The target was a bacterial HicA family toxin from a type II toxin-antitoxin system.

Target sequence: MKRKDLIRELEQMGCILIRHGARHDWYQNPKTKVSQPVPRHGEIKETLARHIIKTLKGENPRGGSNVNEAGDEPR

Starting antibody Fv, its heavy (H:) and light (L:) chains each numbered sequentially: VH: QITLKESGPTLVKPTQTLTLTCTVSGFSLTDYDVNWIRQPPGKALEWLGVIFMKGIEVYNAAFMSRLTITKDNSKNQVVLTMNNMDPVDTATYYCARPLTEGEVILFGYWGQGTLVTVSS VL: DIQMTQSPSSLSASVGDRVTITCKASQDIDNNLAWYQQKPGKAPKLLIYDASTRATGVPDRFSGSGYGTDFTFTISSLQPEDIATYFCQQDKLLPATFGQGTKLEIK

This is the structural model for those sequences.
Amino acid sequence: MKRKDLIRELEQMGCILIRHGARHDWYQNPKTKVSQPVPRHGEIKETLARHIIKTLKGENPRGGSNVNEAGDEPR
Amino acid sequence: QITLKESGPTLVKPTQTLTLTCTVSGFSLTDYDVNWIRQPPGKALEWLGVIFMKGIEVYNAAFMSRLTITKDNSKNQVVLTMNNMDPVDTATYYCARPLTEGEVILFGYWGQGTLVTVSS
Amino acid sequence: DIQMTQSPSSLSASVGDRVTITCKASQDIDNNLAWYQQKPGKAPKLLIYDASTRATGVPDRFSGSGYGTDFTFTISSLQPEDIATYFCQQDKLLPATFGQGTKLEIK
């Protein structure tokens, strides 16, 4: 899967970029507070891409202890 | 010299809330993320979560419902709060800094750890 | 979650021996694997990251290899100060996950 297509799918789910790391960009679903790192490679292995999509769709057990900081972006 | 040190109660009763403080030195909390990891006696380490340099928190989904990480950059303190403690939560709790500012979950520097016992 | 399985769970070896510990990931993690040393009552110490890169100050006798799901940690010539538990960690996906450890003893 092309990285751009993965990012498009994550954004369609409402996920936001929360941190630029050295080798990964970190995305979070603000509804569930679940996060995953996304590699900067132009091509993402299908199994990894599907795992990232599946986990970011996952139900958050509870979001009450977390603050939703929509609009904050990590470096 | 980079140091991290965990402090707080060593004995907690079931259902109580644990509060631990990680005090850091030799680096700024505005430049590095800080992680919390625990190790139950004789068992594998478990990653609990991270607070990013910009203040966004990310948690292990298994603990997300009862875990809060906060920080005070001016006091060099990162605080872990865990609600509804149970005897299975007995562990040594560590705070850790990543190896470099660009890493998040690669732990180059660790506190000495503090053993928290949860019992009646 | 990515499960990390180490083998063996414990081993006993003599000074000068070559020691090999393996770590298997439940799914492909490329080279996103670290090895730590933990001495009794102490915090973990990072030895190897990116499967094969030694951290600064780590002696040459410690090495790592592997890619994908199967990883190996080796001590080329065991020293008395190497008594510890050794464990792997994947850093590809959240949550970060750790192997259960290998307790190394010296005969």
């Amino acid at each position: 899967m092309k990285r751009k297509d993965l990012i498009r799918e994550l954004e369609q789910m409402g996920c936001i970029l929360i941190r630029h790391g050295a080798r990964h960009d970190w995305y979070q679903n603000p509804k569930t507070k679940v996060s995953q790192p996304v590699p900067r490679h132009g091509e993402i292995k299908e199994t990894l891409a599907r795992h990232i999509i599946k986990t970011l769709k996952g139900e958050n057990p509870r979001g009450g202890s977390n603050v939703n900081e929509a609009g904050d972006e990590p470096r | 010299q980079i140091t991290l040190k965990e402090s707080g109660p060593t004995l907690v009763k079931p259902t109580q809330t644990l509060t631990l403080t990680c005090t850091v030195s030799g680096f700024s909390l505005t430049d590095y993320d800080v992680n919390w990891i625990r190790q139950p006696p004789g068992k594998a380490l478990e990653w609990l979560g991270v607070i990013f340099m910009k203040g966004i928190e990310v948690y292990n989904a298994a603990f997300m419902s009862r875990l809060t990480i906060t920080k005070d950059n001016s006091k060099n303190q990162v605080v872990l709060t865990m609600n509804n403690m149970d005897p299975v939560d007995t562990a040594t709790y560590y705070c850790a800094r990543p190896l470099t500012e660009g890493e998040v979950i690669l732990f180059g520097y660790w506190g000495q750890g503090t053993l928290v016992t949860v019992s009646s | 979650d990515i499960q990390m399985t180490q083998s063996p769970s414990s081993l006993s070896a003599s000074v000068g021996d070559r020691v090999t510990i393996t770590c298997k990931a439940s799914q492909d993690i490329d080279n996103n694997l670290a090895w730590y040393q933990q001495k009794p009552g102490k915090a973990p110490k990072l030895l190897i990251y990116d499967a094969s890169t030694r951290a600064t100050g780590v002696p040459d006798r410690f090495s790592g290899s592997g890619y994908g799901t199967d990883f190996t940690f080796t001590i080329s010539s065991l020293q008395p100060e190497d008594i510890a538990t050794y464990f792997c960690q994947q850093d590809k996906l959240l949550p970060a996950t750790f192997g259960q450890g290998t307790k190394l003893e010296i005969k």

Every structure and binding outcome described here was predicted by computation, not measured.

Glycine in place of L:Asp28, in CDR-L1, probably left the binder holding the target less tightly, according to the prediction. The aspartate had formed a salt bridge with target Lys45, which glycine could not supply, and the variant had no reliable pose. The parent sequence, meaning the best design so far, remained the starting Fv.

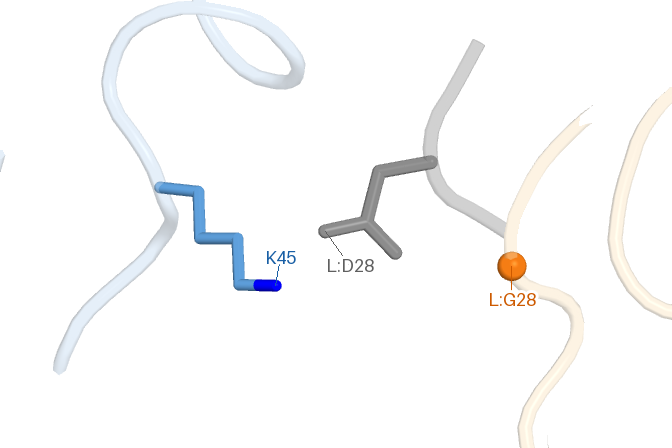
Glycine in place of L:Asp28, with the old side chain gray, the new residue orange and target Lys45 blue. Dashes in these pictures mark polar contacts in a single prediction; the text follows the consensus of the predictions, so the two can differ.

Predicted affinity with leucine in place of H:Val104, in CDR-H3, was sharply reduced. Valine had rested against target Trp26, whereas the leucine variant could not be placed with confidence. Both residues are hydrophobic, so the longer, differently branched shape was the likely problem.

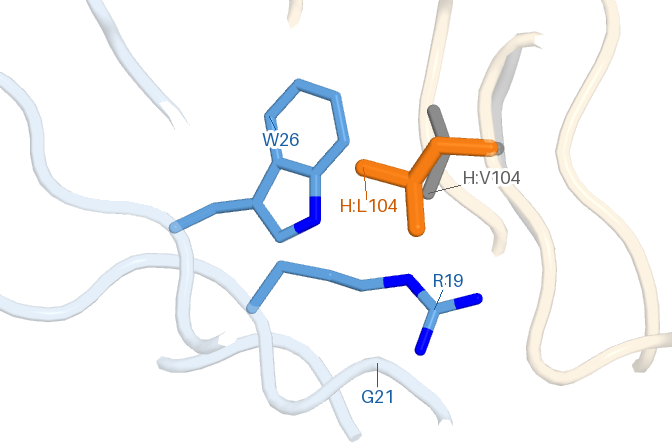
Leucine in place of H:Val104, laid onto the parent's pose, with target Arg19, Gly21 and Trp26.

For tryptophan in place of H:Phe52, in CDR-H2, the prediction in short was worse binding. Phenylalanine had lain against target Ile18, Arg19 and Trp26, all strand residues. No convincing complex emerged with tryptophan, whose larger ring may not have fitted among them.

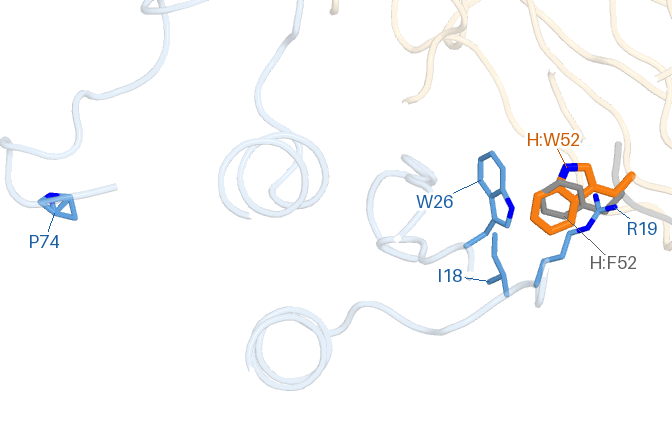
Tryptophan in place of H:Phe52, with target Ile18, Arg19 and Trp26.

The computed call for lysine in place of L:Asp28 was a large loss of binding. The salt bridge to target Lys45 lost its acidic partner, and the pose became uncertain. Glycine had only removed an attraction; lysine presumably added repulsion, which would explain the greater cost.

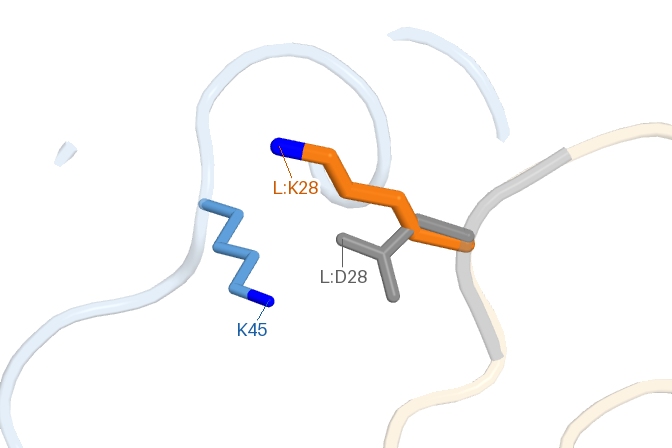
Lysine in place of L:Asp28, laid onto the parent's pose, with target Lys45.

The variant with isoleucine in place of H:Met53, in CDR-H2, was expected to gain affinity, and it became the parent sequence. Methionine had only grazed target Arg19, while isoleucine packed against it. The binder shifted, and H:Glu101 lost a backbone hydrogen bond to that arginine. Arginine has a hydrocarbon stem beneath its charged tip, and a less flexible hydrophobic neighbor may have suited it better.

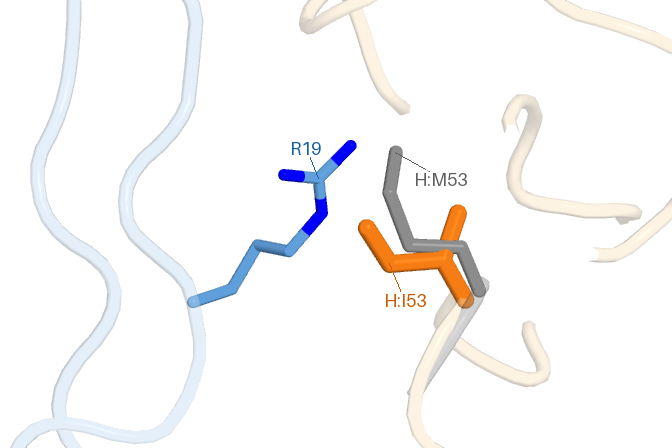
Isoleucine in place of H:Met53, with target Arg19 and the old binder laid onto the new pose.

Arginine in place of H:Phe52 left the binder, as modelled, binding far less tightly. The ring's contacts with target Ile18, Arg19 and Trp26 gave way to no dependable arrangement. The change probably both sacrificed aromatic packing and brought a positive charge up to target Arg19.

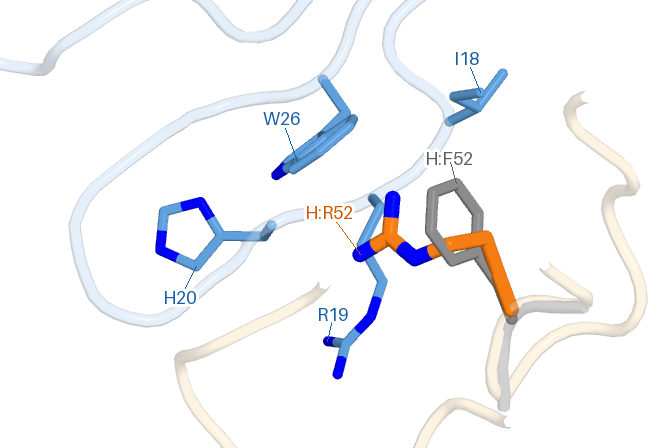
Arginine in place of H:Phe52, laid onto the parent's pose, with target Ile18, Arg19, His20 and Trp26.

Computed affinity with alanine in place of H:Gly102, in CDR-H3, was reduced. Glycine had made a main-chain hydrogen bond with the backbone of Ala22 in a target loop; with alanine, the binding mode was unclear. Such a close approach may have left little room for a methyl group, or required backbone angles that favor glycine.

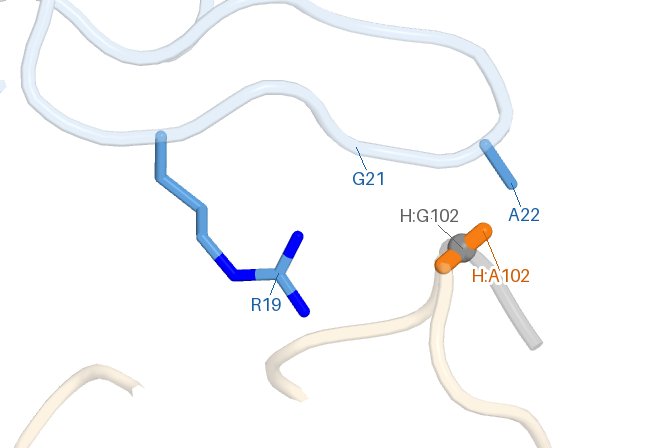
Alanine in place of H:Gly102, with target Arg19, Gly21 and Ala22.

The call for glycine in place of H:Asp33, in CDR-H1, was a large predicted loss. The change removed a salt bridge with target Arg19, and no trustworthy pose remained. The hydrophobic residues around that arginine apparently could not make up for a missing countercharge.

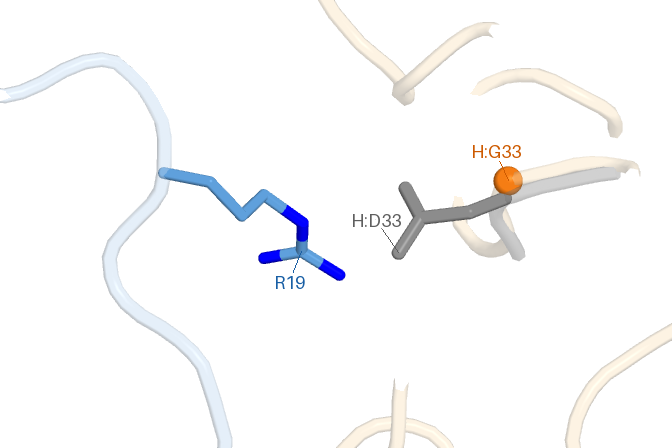
Glycine in place of H:Asp33, laid onto the parent's pose, with target Arg19.

The variant with alanine in place of L:Leu94, in CDR-L3, was expected to keep about the affinity of the parent sequence. Leucine had touched target Trp26 and Ser35 and made a backbone hydrogen bond to target Gln36. In a shifted pose, alanine kept all but the Ser35 contact, and H:Glu101 regained its bond to target Arg19. A small side chain thus seemed sufficient, although the parent sequence retained leucine.

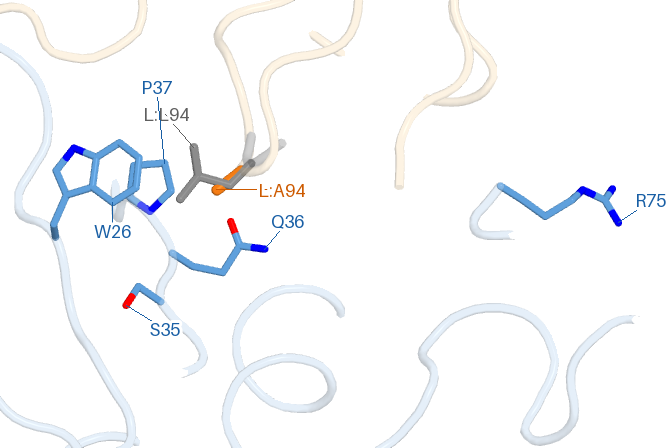
Alanine in place of L:Leu94, with target Trp26, Ser35, Gln36 and Pro37.

Glycine in place of L:Leu94 probably loosened binding, by the prediction. The backbone bond to target Gln36 survived, but this position no longer reached target Trp26 or Ser35. The pose moved, bringing H:Val58 onto target Trp26 and L:Leu93 onto target Ile52, without making up the difference. The comparison with alanine suggested that at least a methyl group was needed, for packing or for restraining the loop.

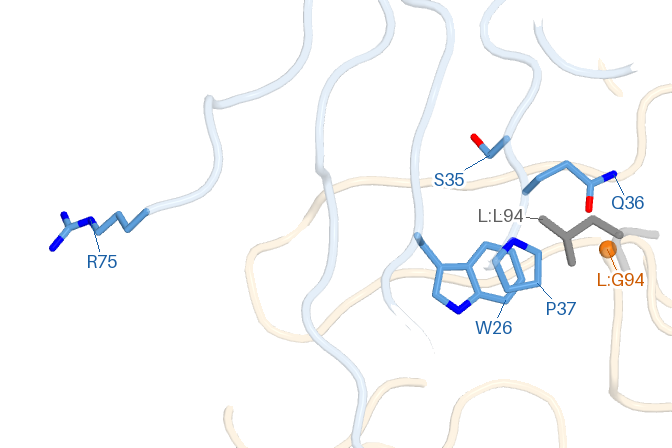
Glycine in place of L:Leu94, with target Trp26, Ser35, Gln36 and Pro37.

Modelled affinity with threonine in place of H:Ile53 was lower. Isoleucine had leaned on target Arg19, but threonine made no consistent target contact, though the backbone bond from H:Glu101 to that arginine returned. Threonine branches like isoleucine but is shorter and polar, so branching alone did not appear to be enough.

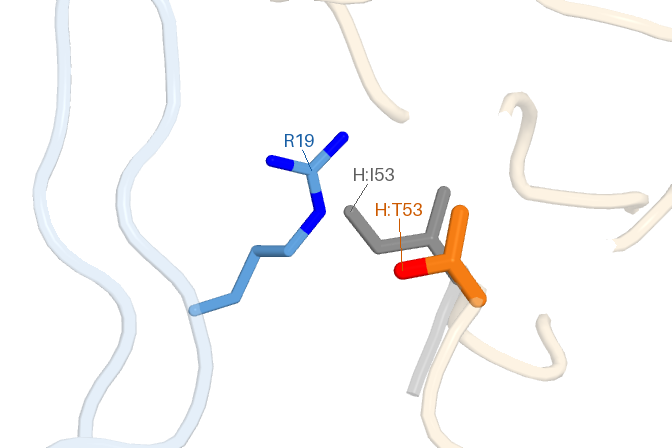
Threonine in place of H:Ile53, with target Arg19.

The computed verdict on aspartate in place of H:Gly102 was a large loss of binding. Where glycine had bonded to the backbone of target Ala22, the variant found no well-defined position. Aspartate cost more than alanine had, consistent with forcing both bulk and charge into a tight space.

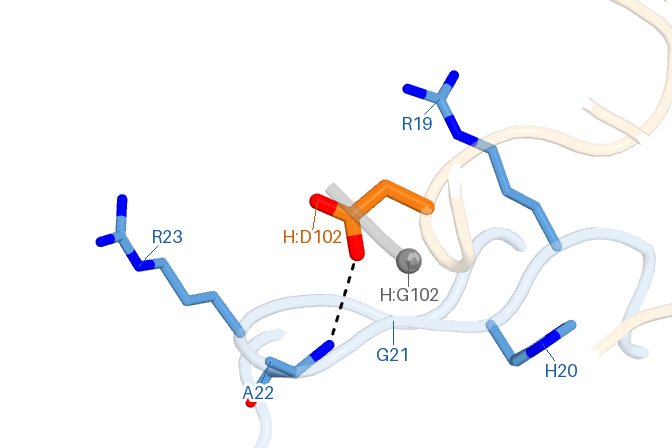
Aspartate in place of H:Gly102, with target residues Arg19 through Arg23.

The variant with glutamine in place of H:Val58, in CDR-H2, was expected to lose much of its affinity. Valine had sat against Ser35 on a target strand, and with glutamine the complex could not be modelled confidently. Although serine is polar, this spot seemed to suit a compact nonpolar group better than a longer hydrogen-bonding one.

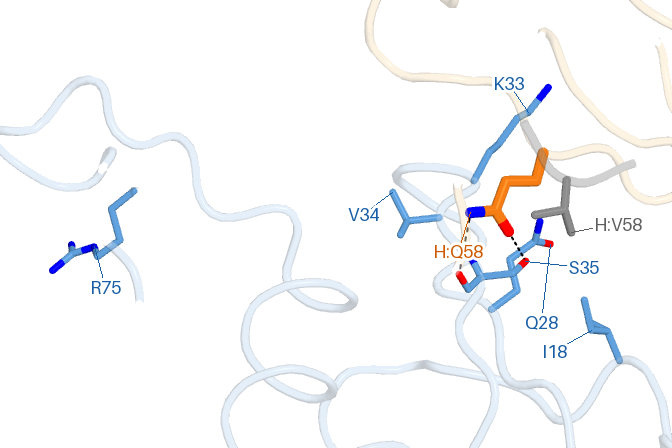
Glutamine in place of H:Val58, with target Ile18, Gln28, Lys33, Val34 and Ser35.

Lysine in place of H:Ile56, also in CDR-H2, left the binder with a weaker predicted hold. Like isoleucine, lysine packed against target Ile18, but it also put a positive charge near target Lys33. Repulsion was therefore a plausible cause.

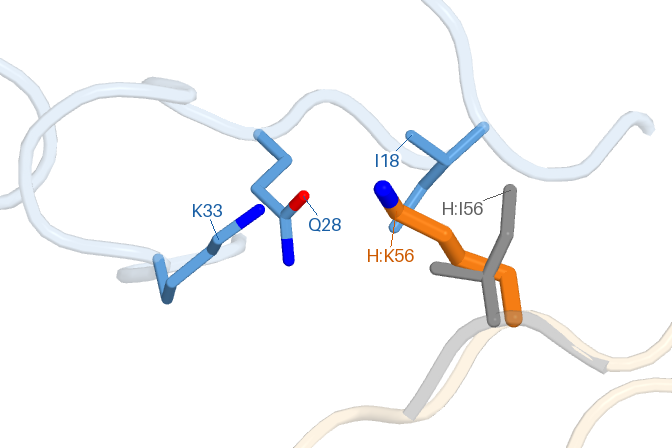
Lysine in place of H:Ile56, with target Ile18, Gln28 and Lys33.

Predicted affinity with asparagine in place of L:Asp50, in CDR-L2, was essentially unchanged. The salt bridge with target Arg23 dwindled to a glancing contact, but the pose shifted and L:Asn32 gained a hydrogen bond to the same arginine. That bond may have compensated, helped by the existing salt bridge from H:Glu103. The parent sequence kept aspartate.

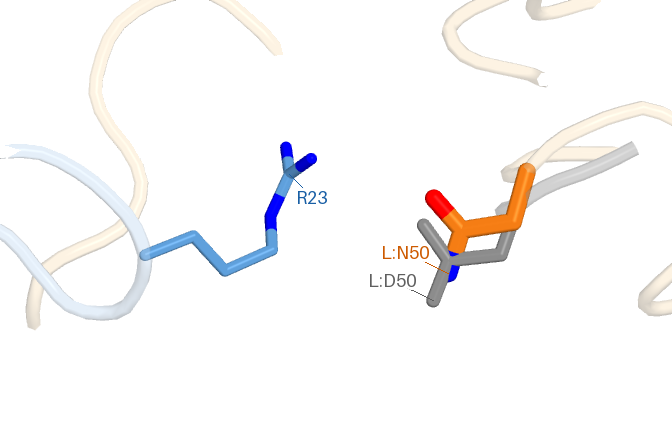
Asparagine in place of L:Asp50, with target Arg23.

For lysine in place of L:Leu94, the short version was much worse predicted binding. Leucine's packing with target Trp26 and Ser35 and its backbone bond to target Gln36 were replaced by an unresolved pose. Since alanine had been tolerated, the likely trouble was accommodating a long, charged side chain, more than losing leucine.

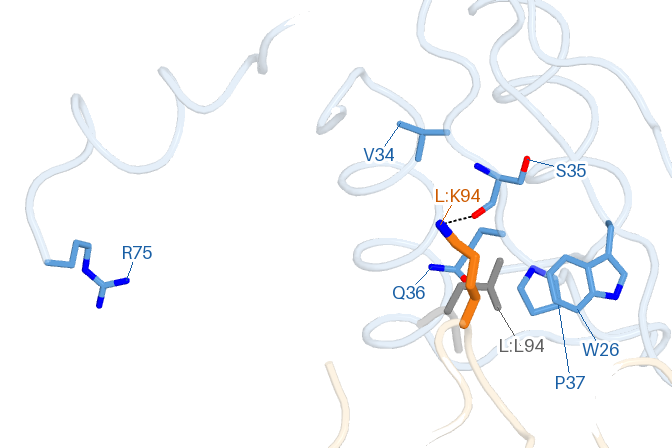
Lysine in place of L:Leu94, with target Trp26 and Val34 through Pro37.

The computed call for tyrosine in place of L:Asp91, in CDR-L3, was a large gain in binding, and the change joined H:Ile53 in the parent sequence. Aspartate and tyrosine both merely brushed target Arg23, and the only new contact was between H:Glu103 and target Ala22. These contacts did not explain so large an effect. Tyrosine may have supported the neighboring loops, or relieved them of a poorly placed charge.

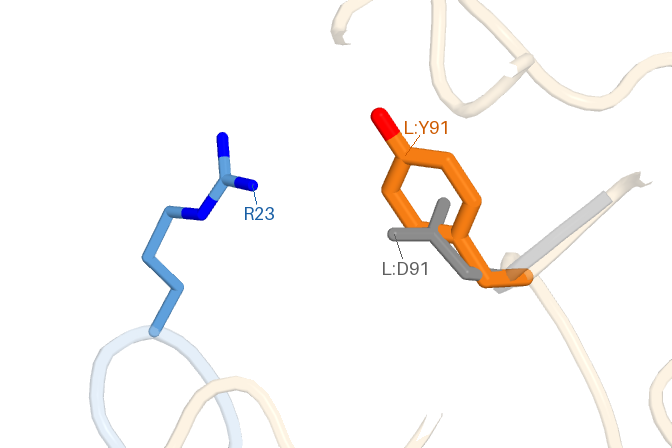
Tyrosine in place of L:Asp91, with target Arg23.

The variant with glutamine in place of L:Lys92, in CDR-L3, was expected to gain affinity, and it was carried forward. Both side chains lay against Leu48 on a target helix, so the contacts offered no clear reason. Possibly it helped to keep that packing while removing a positive charge facing a target surface rich in lysine and arginine.

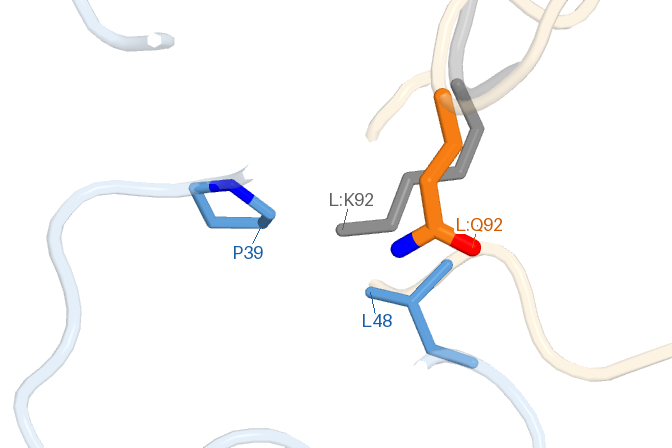
Glutamine in place of L:Lys92, with target Pro39 and Leu48.

The best design overall carried isoleucine in place of H:Met53, tyrosine in place of L:Asp91 and glutamine in place of L:Lys92. It was predicted to bind far better than the starting Fv, with a confidently modelled interface.

Final sequence: VH: QITLKESGPTLVKPTQTLTLTCTVSGFSLTDYDVNWIRQPPGKALEWLGVIFIKGIEVYNAAFMSRLTITKDNSKNQVVLTMNNMDPVDTATYYCARPLTEGEVILFGYWGQGTLVTVSS VL: DIQMTQSPSSLSASVGDRVTITCKASQDIDNNLAWYQQKPGKAPKLLIYDASTRATGVPDRFSGSGYGTDFTFTISSLQPEDIATYFCQQYQLLPATFGQGTKLEIK

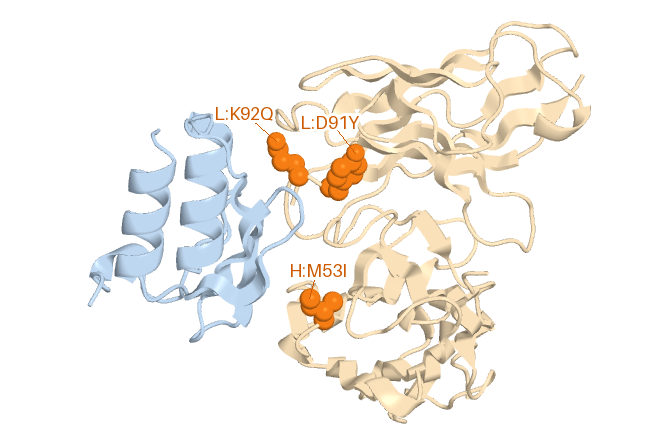
The whole final complex, with the target pale blue, the binder pale orange and the side chains that differ from the start as orange spheres.

The predictions favored a binder that met this target's positive charges with acidic residues, especially H:Asp33 for target Arg19 and L:Asp28 for target Lys45. The charge on L:Asp50 was dispensable, perhaps because target Arg23 had other partners. In CDR-L3 they preferred neutral glutamine to lysine at L:92, and strongly preferred tyrosine to aspartate at L:91, despite little direct contact there.

Across the target's strand residues Ile18, Arg19, Trp26 and Ser35, they favored closely fitted hydrophobic side chains: H:Phe52, H:Ile53, H:Ile56, H:Val58, H:Val104, and leucine or alanine at L:94. Glycine was preferred at H:102, where the two backbones met. The changes to avoid, on these predictions, were positive charge at L:28, L:94, H:52 or H:56, extra bulk at H:52, H:102 or H:104, polar replacements at H:53 or H:58, and glycine where a side chain had supplied a salt bridge or packing.